# Shaping a nanobody against a DUF86 protein

Our target is a DUF86 domain-containing protein from the Bacteroidota/Chlorobiota group.

Here is its sequence: MGKTVRFFLEHMLDQTGYLIEASRGMTKADFLADRTLRLAFERSLEIIGEAVAKIDDDFKAAHPDIPWRKMRGMRNVVAHVYWEVDHDILWHVVQHDVPVLHEQLKAVLASL

And here is the starting nanobody, numbered sequentially along the chain: EVQLVESGGGLVQAGGSLRLSCVASGINVENALIAWYRQPPGNERDWVATILRPLLKYADSVKGRFTVSRDNAKNTLYLQMNSLEPEDTATYYCWDVFLDIWGQGTLVTVSS

Computed backbone of the complex, before any changes:
Amino acid sequence: MGKTVRFFLEHMLDQTGYLIEASRGMTKADFLADRTLRLAFERSLEIIGEAVAKIDDDFKAAHPDIPWRKMRGMRNVVAHVYWEVDHDILWHVVQHDVPVLHEQLKAVLASL
Amino acid sequence: EVQLVESGGGLVQAGGSLRLSCVASGINVENALIAWYRQPPGNERDWVATILRPLLKYADSVKGRFTVSRDNAKNTLYLQMNSLEPEDTATYYCWDVFLDIWGQGTLVTVSS
């Protein structure tokens, strides 16, 4: 079964929604202490990047206000954090970048 | 088009200082996740420092000697390197983590 751009966008929206909800009311200290949650957050960022890679270039070109390259690069945060063990950056990305991307994904999906 | 261009490398005696520049175009460094890496001759790239406002992170080998700063008006990141040692000899790169864009590098040689 072929997958559509809507399928990948919905997958990405699900991941950003998870990150927002799972971090709701959490402190940075709670996050740094919870290894299982950190691994789940890392995987969510990787899924976002993988999904973007499946969206065709023509669609991306039609939506130039969406930061496709940044979304694709979410996986680089994981790779950088994994080798350097710097979960402060992971936390900052989830708190400050993910909510913006979530709203952008909702807007694109609504326009389909 | 996004580009990063490093400059400021050169030959310096042990104990000396250099300031490297990473000039960005096509992006705003104020909100970018940028890391400095270095590649010693014949070796792999090693992480040096990362900036993601307000976070500043440094490798243990450079803490207290190197400082990252930003000039938003010039869209430039700096790496101030003090108390240089021969093992700091390397080509230094800046990397935009989100966009997966590397500069061309600038060579620093520290003589004993």

Every structure and outcome we discuss is a computed prediction, and none has been checked by experiment.

## 1. Phe98→Asn

We begin in the binder's CDR3 with Phe98→Asn, and predicted binding is far weaker than for the starting design. The phenyl ring nestles among the target's Lys70, Met74, Val77 and Val93. With asparagine, the nanobody cannot be placed reliably at all. A small, polar amide is probably a poor match for this largely greasy patch.

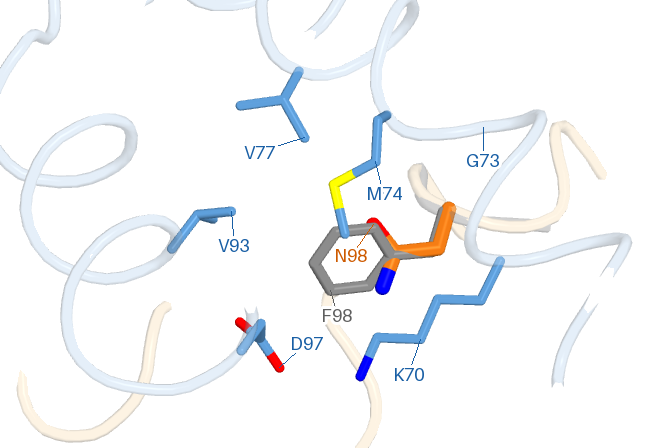
Phe98→Asn is overlaid on the earlier pose, with the old side chain gray, the new one orange and target residues, including Met74, Val77 and Val93, blue. The close-ups each come from a single predicted structure, whose polar contacts are dashed; the text follows the consensus of the predictions, so the two can differ.

## 2. Thr50→Gln

Next comes Thr50→Gln in CDR2, which underperforms in silico. Threonine hydrogen-bonds to target His80 and rests against Ile89, whereas the glutamine candidate has no dependable binding geometry. We might blame the loss of that bond, or the longer side chain.

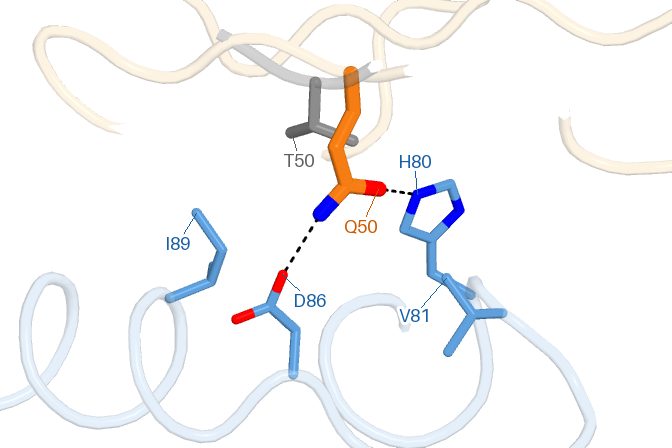
Thr50→Gln appears with target His80, Val81, Asp86 and Ile89.

## 3. Thr50→Ala

What about Thr50→Ala? Predicted affinity is essentially unchanged. Alanine gives up both of threonine's contacts, and the binder's framework adjusts: Tyr37 loses its hydrogen bond to target His80, while Trp47 trades target His80 and Glu84 for Tyr82. So threonine's bond looks dispensable, and bulk is the likelier trouble with glutamine. The starting design remains the running best.

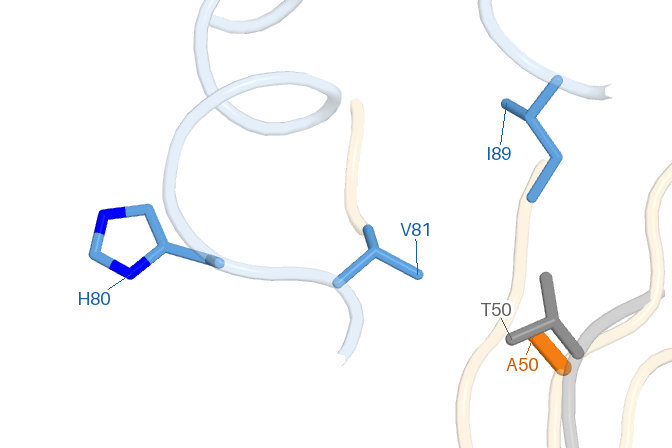
Thr50→Ala is shown beside target His80, Val81 and Ile89.

## 4. Asn31→Asp and Ile101→Thr

This candidate pairs Asn31→Asp in CDR1 with Ile101→Thr in CDR3, and predicted affinity is higher. Position 31 has no lasting contact with the target before or after. At 101, isoleucine simply leans on target Arg69, while threonine hydrogen-bonds to it. A polar partner for arginine is a plausible explanation, though we cannot separate the two substitutions. Both enter the running best.

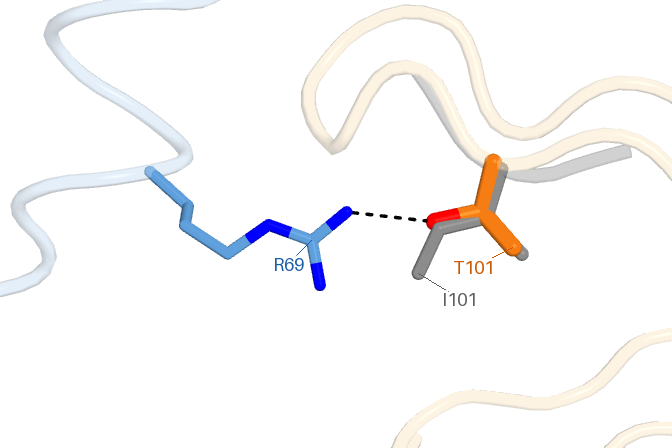
Ile101→Thr is drawn with target Arg69.

## 5. Phe98→His and Thr101→Trp

With Phe98→His and Thr101→Trp, both in CDR3, predicted binding is weaker. Histidine still reaches target Lys70 and Val77 but lets go of Met74 and Val93. Tryptophan only brushes target Arg69, where threonine makes a hydrogen bond. Either loss could matter, and a new contact between binder Leu33 and target Val77 apparently fails to compensate.

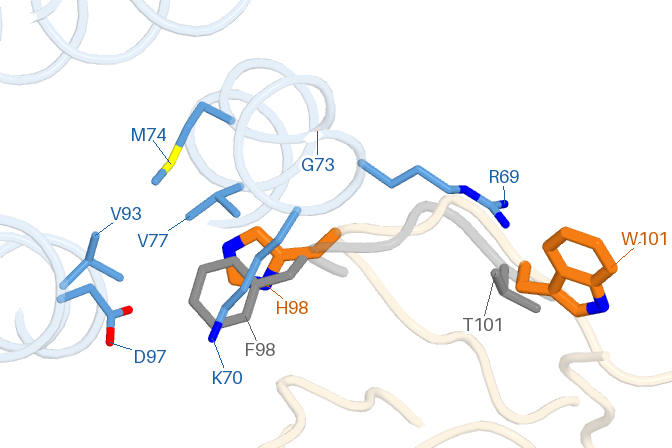
Phe98→His and Thr101→Trp appear among target residues including Arg69, Lys70, Met74 and Val93.

## 6. Leu55→Pro and Asp100→Glu

Now take Leu55→Pro in CDR2 together with Asp100→Glu in CDR3. The pair underperforms in silico by a wide margin. In the running best, Leu55 lies across target Asp88, Ile89 and His92, and Asp100 touches target Asn76. The candidate gives us no trustworthy complex to inspect. Proline could distort CDR2 and remove leucine's packing, but glutamate may contribute too.

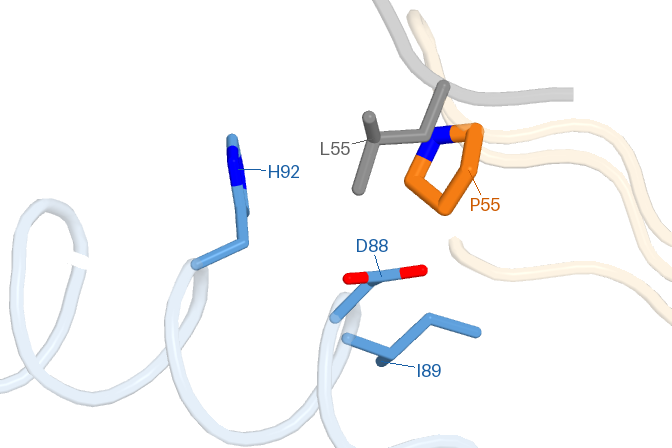
Leu55→Pro is shown with target Asp88, Ile89 and His92.

## 7. Asp100→Lys

When the only substitution is Asp100→Lys, predicted affinity is much lower. Aspartate sits against target Asn76, and with lysine no convincing bound arrangement emerges. This stretch of the target is rich in arginines, including Arg69 and Arg75, so reversing the charge may introduce repulsion.

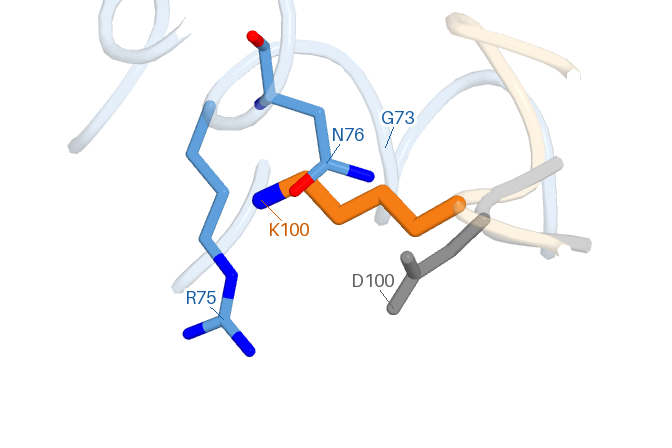
Asp100→Lys is superimposed on the earlier pose, beside target Gly73, Arg75 and Asn76.

## 8. Leu33→His and Leu52→Phe

Combining Leu33→His in CDR1 with Leu52→Phe in CDR2 gives weaker predicted binding. Both leucines touch target Ile89, and Leu52 also meets target His92. The new complex is too uncertain for us to read its contacts. Histidine may be too polar here, or phenylalanine too bulky, and both leucines stay for now.

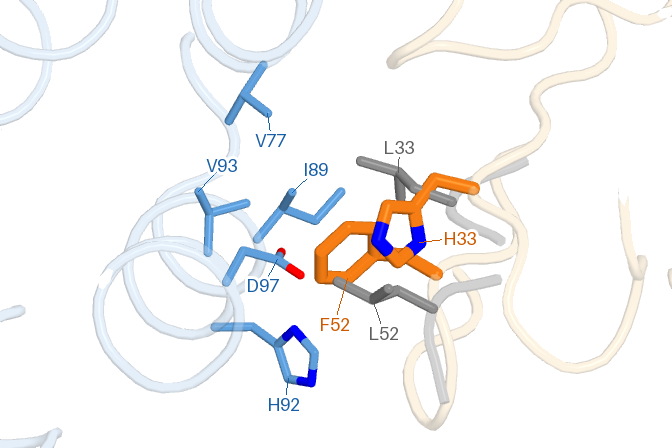
Leu33→His and Leu52→Phe appear with target residues including Val77, Ile89 and His92.

## 9. Pro54→Gly

In CDR2 we turn to Pro54→Gly, which outperforms the running best in silico. Proline only grazes target His92, and glycine makes no persistent contact, so look next door. Binder Arg53 exchanges its backbone hydrogen bond to His92 for a side-chain one and gains a salt bridge with target Asp97, although it also approaches the positive target Lys70. Glycine's flexibility probably lets the arginine settle differently. We carry Gly54 forward.

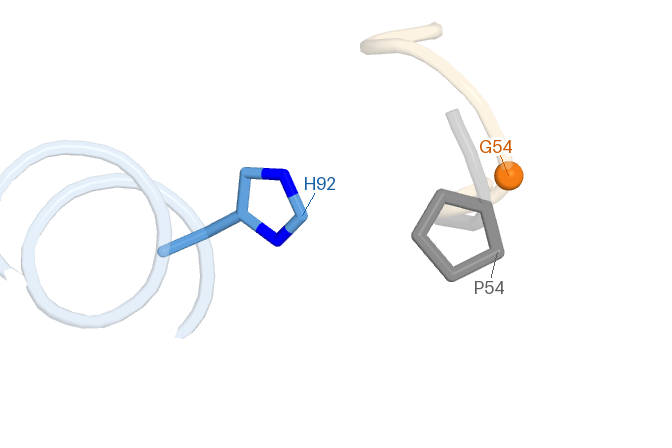
Pro54→Gly is drawn beside target His92.

## 10. Arg53→Thr

Change that neighbor, Arg53→Thr, and predicted affinity is lower. Threonine hardly reaches target His92, and both the hydrogen bond there and the salt bridge to target Asp97 disappear. Binder Thr50 also loses its bond to target His80. Arginine's interactions seem to be worth more than any repulsion from target Lys70.

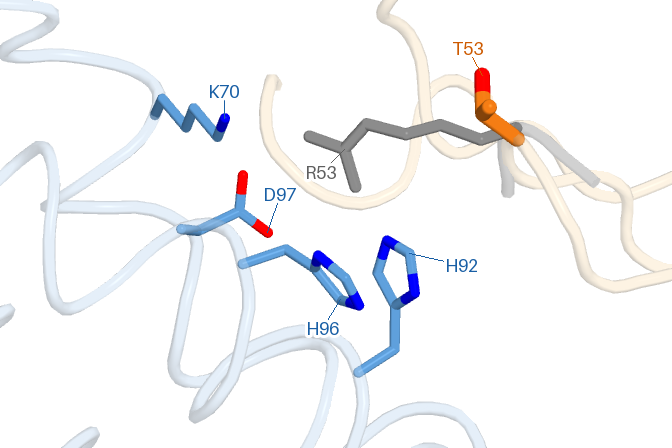
Arg53→Thr is shown with target Lys70, His92, His96 and Asp97.

## 11. Phe98→Tyr

Back in CDR3, Phe98→Tyr underperforms in silico. Tyrosine preserves the ring's packing and adds a hydrogen bond to target Asp97. But notice that binder Arg53 loses its salbridge to that same aspartate, along with its bond to target His92. The hydroxyl may be competing with a more useful partner.

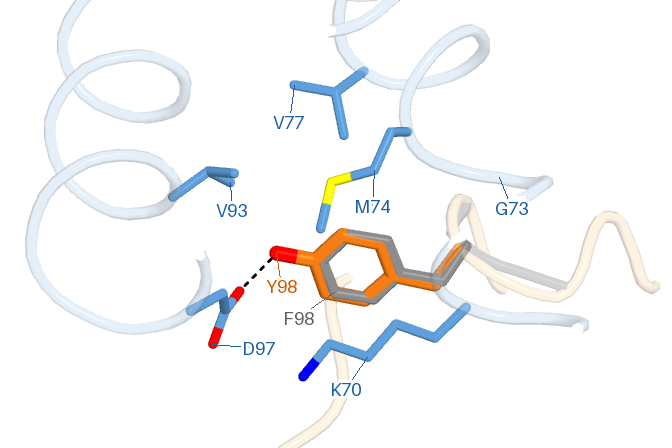
Phe98→Tyr appears among target residues including Met74, Val77, Val93 and Asp97.

## 12. Leu99→Arg

One position along, Leu99→Arg leaves predicted binding about the same. Either residue lies against target Arg69 and makes a backbone hydrogen bond to it, which may explain the tolerance. Elsewhere, binder Trp47 picks up target Val81, while binder Phe98 loses target Val77. The running best keeps leucine.

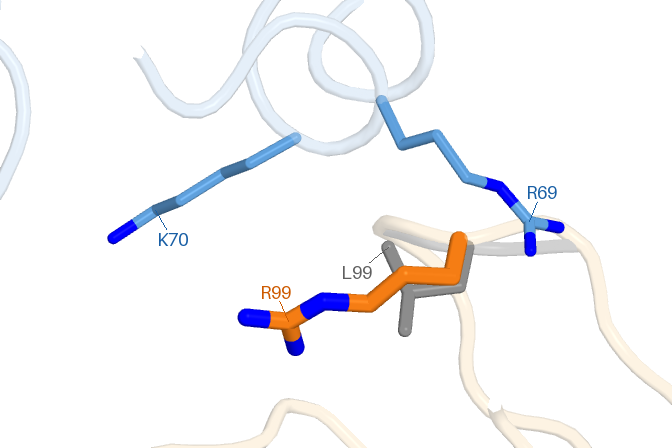
Leu99→Arg is drawn with target Arg69 and Lys70.

## 13. Ala35→Lys and Leu55→Ile

Here we have Ala35→Lys in CDR1 and Leu55→Ile in CDR2, and predicted affinity is lower. Isoleucine keeps leucine's partners on the target. Alanine just skims target His80, lysine finds no stable partner, and binder Tyr37 and Trp47 both lose hold of His80. The long, charged lysine may disturb that region, though neither substitution is tested alone.

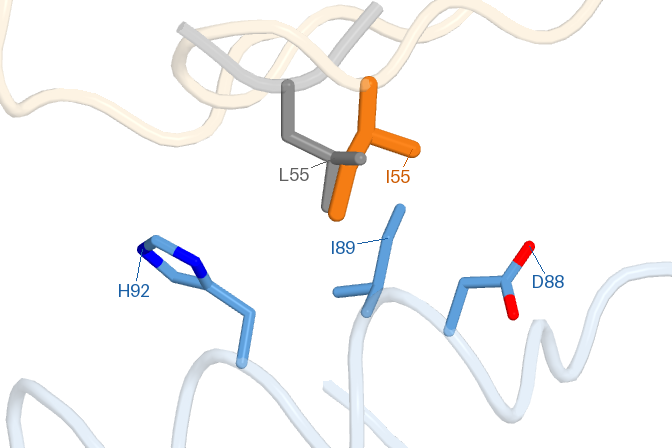
Leu55→Ile is shown against target Asp88, Ile89 and His92.

## 14. Leu33→Met

For Leu33→Met in CDR1, predicted binding is stronger. Leucine touches only target Ile89, while methionine keeps that contact and extends to target His80. Binder Leu99 also gains a contact with target Lys70. A flexible, unbranched hydrophobic chain seems well suited to spanning His80 and Ile89, and Met33 joins the running best.

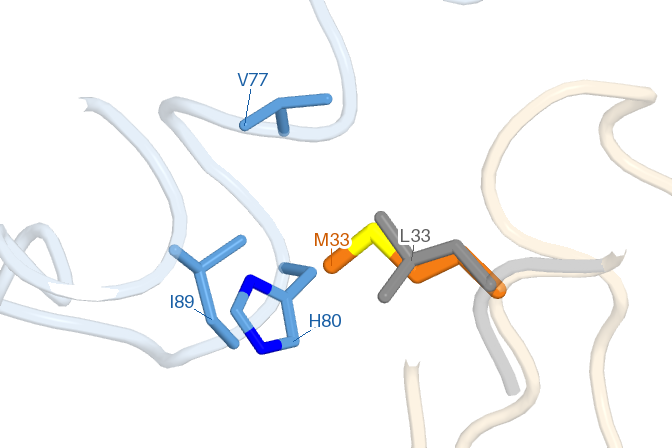
Leu33→Met appears with target Val77, His80 and Ile89.

## 15. Leu99→Phe and Asp100→Glu

The CDR3 pair Leu99→Phe and Asp100→Glu underperforms in silico. Phenylalanine retains leucine's contacts with target Arg69 and Lys70. Where aspartate makes only glancing contacts, glutamate forms a salt bridge with target Arg75 and a hydrogen bond to target Asn76. Binder Phe98 does lose target Val77, but on balance the contacts do not explain this result.

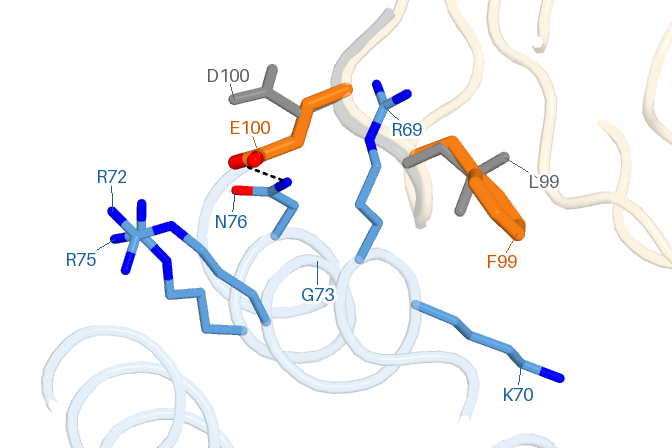
Leu99→Phe and Asp100→Glu are drawn with target residues including Arg69, Lys70, Arg75 and Asn76.

## 16. Asn28→Glu and Val97→Ala

With Asn28→Glu in CDR1 and Val97→Ala in CDR3, predicted affinity is lower. Neither residue at 28 engages the target consistently. Alanine at 97 keeps the backbone hydrogen bond to target Asn76 but loses valine's packing against Asn76 and His80. That loss is a reasonable suspect, although we cannot exclude an effect of Glu28.

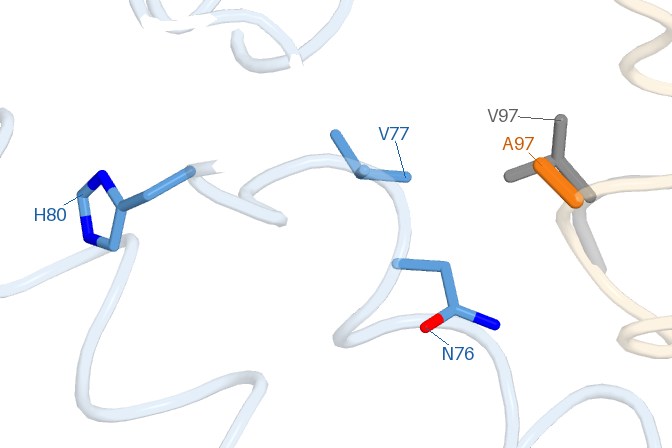
Val97→Ala is shown beside target Asn76, Val77 and His80.

## What this target wants from a binder

The best design overall carries Asn31→Asp, Leu33→Met, Pro54→Gly and Ile101→Thr. Its predicted binding is far stronger than that of the starting nanobody, with moderate confidence in the modelled interface.

Here is its sequence: EVQLVESGGGLVQAGGSLRLSCVASGINVEDAMIAWYRQPPGNERDWVATILRGLLKYADSVKGRFTVSRDNAKNTLYLQMNSLEPEDTATYYCWDVFLDTWGQGTLVTVSS

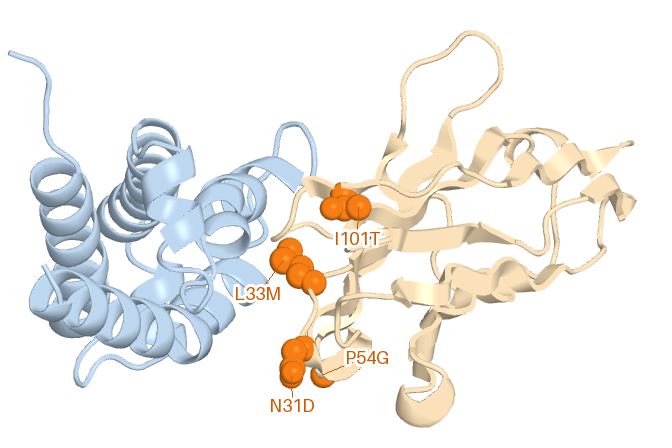
The final complex shows the target in pale blue and the binder in pale orange, with side chains that differ from the start as orange spheres.

So what do the predictions favor? First, they favor hydrophobic cover for the target's helices. Binder Phe98 sits on target Met74, Val77 and Val93, and binder Met33 spans target His80 and Ile89. The binder's Leu52 and Leu55 meet target His92, while its Trp95 and Val97 cover target Asn76 and His80.

Second, they favor matched polar partners around that core. Binder Arg53 pairs with target Asp97, apparently helped by glycine at 54. Binder Lys57, which is never varied, pairs with target Asp86 and Asp88. Along the target's basic stretch, the preferred design has aspartate at 100 and a small hydrogen-bonding threonine at 101, while position 99 accepts leucine or arginine.

Finally, the predictions discourage asparagine or tyrosine at binder position 98, lysine at 100, glutamine at 50 and threonine at 53. Proline at 55, lysine at 35 and alanine at 97 are suspect too, although we see them only in pairs. And an added hydrogen bond or salt bridge need not raise predicted affinity, so always check what the neighbors give up.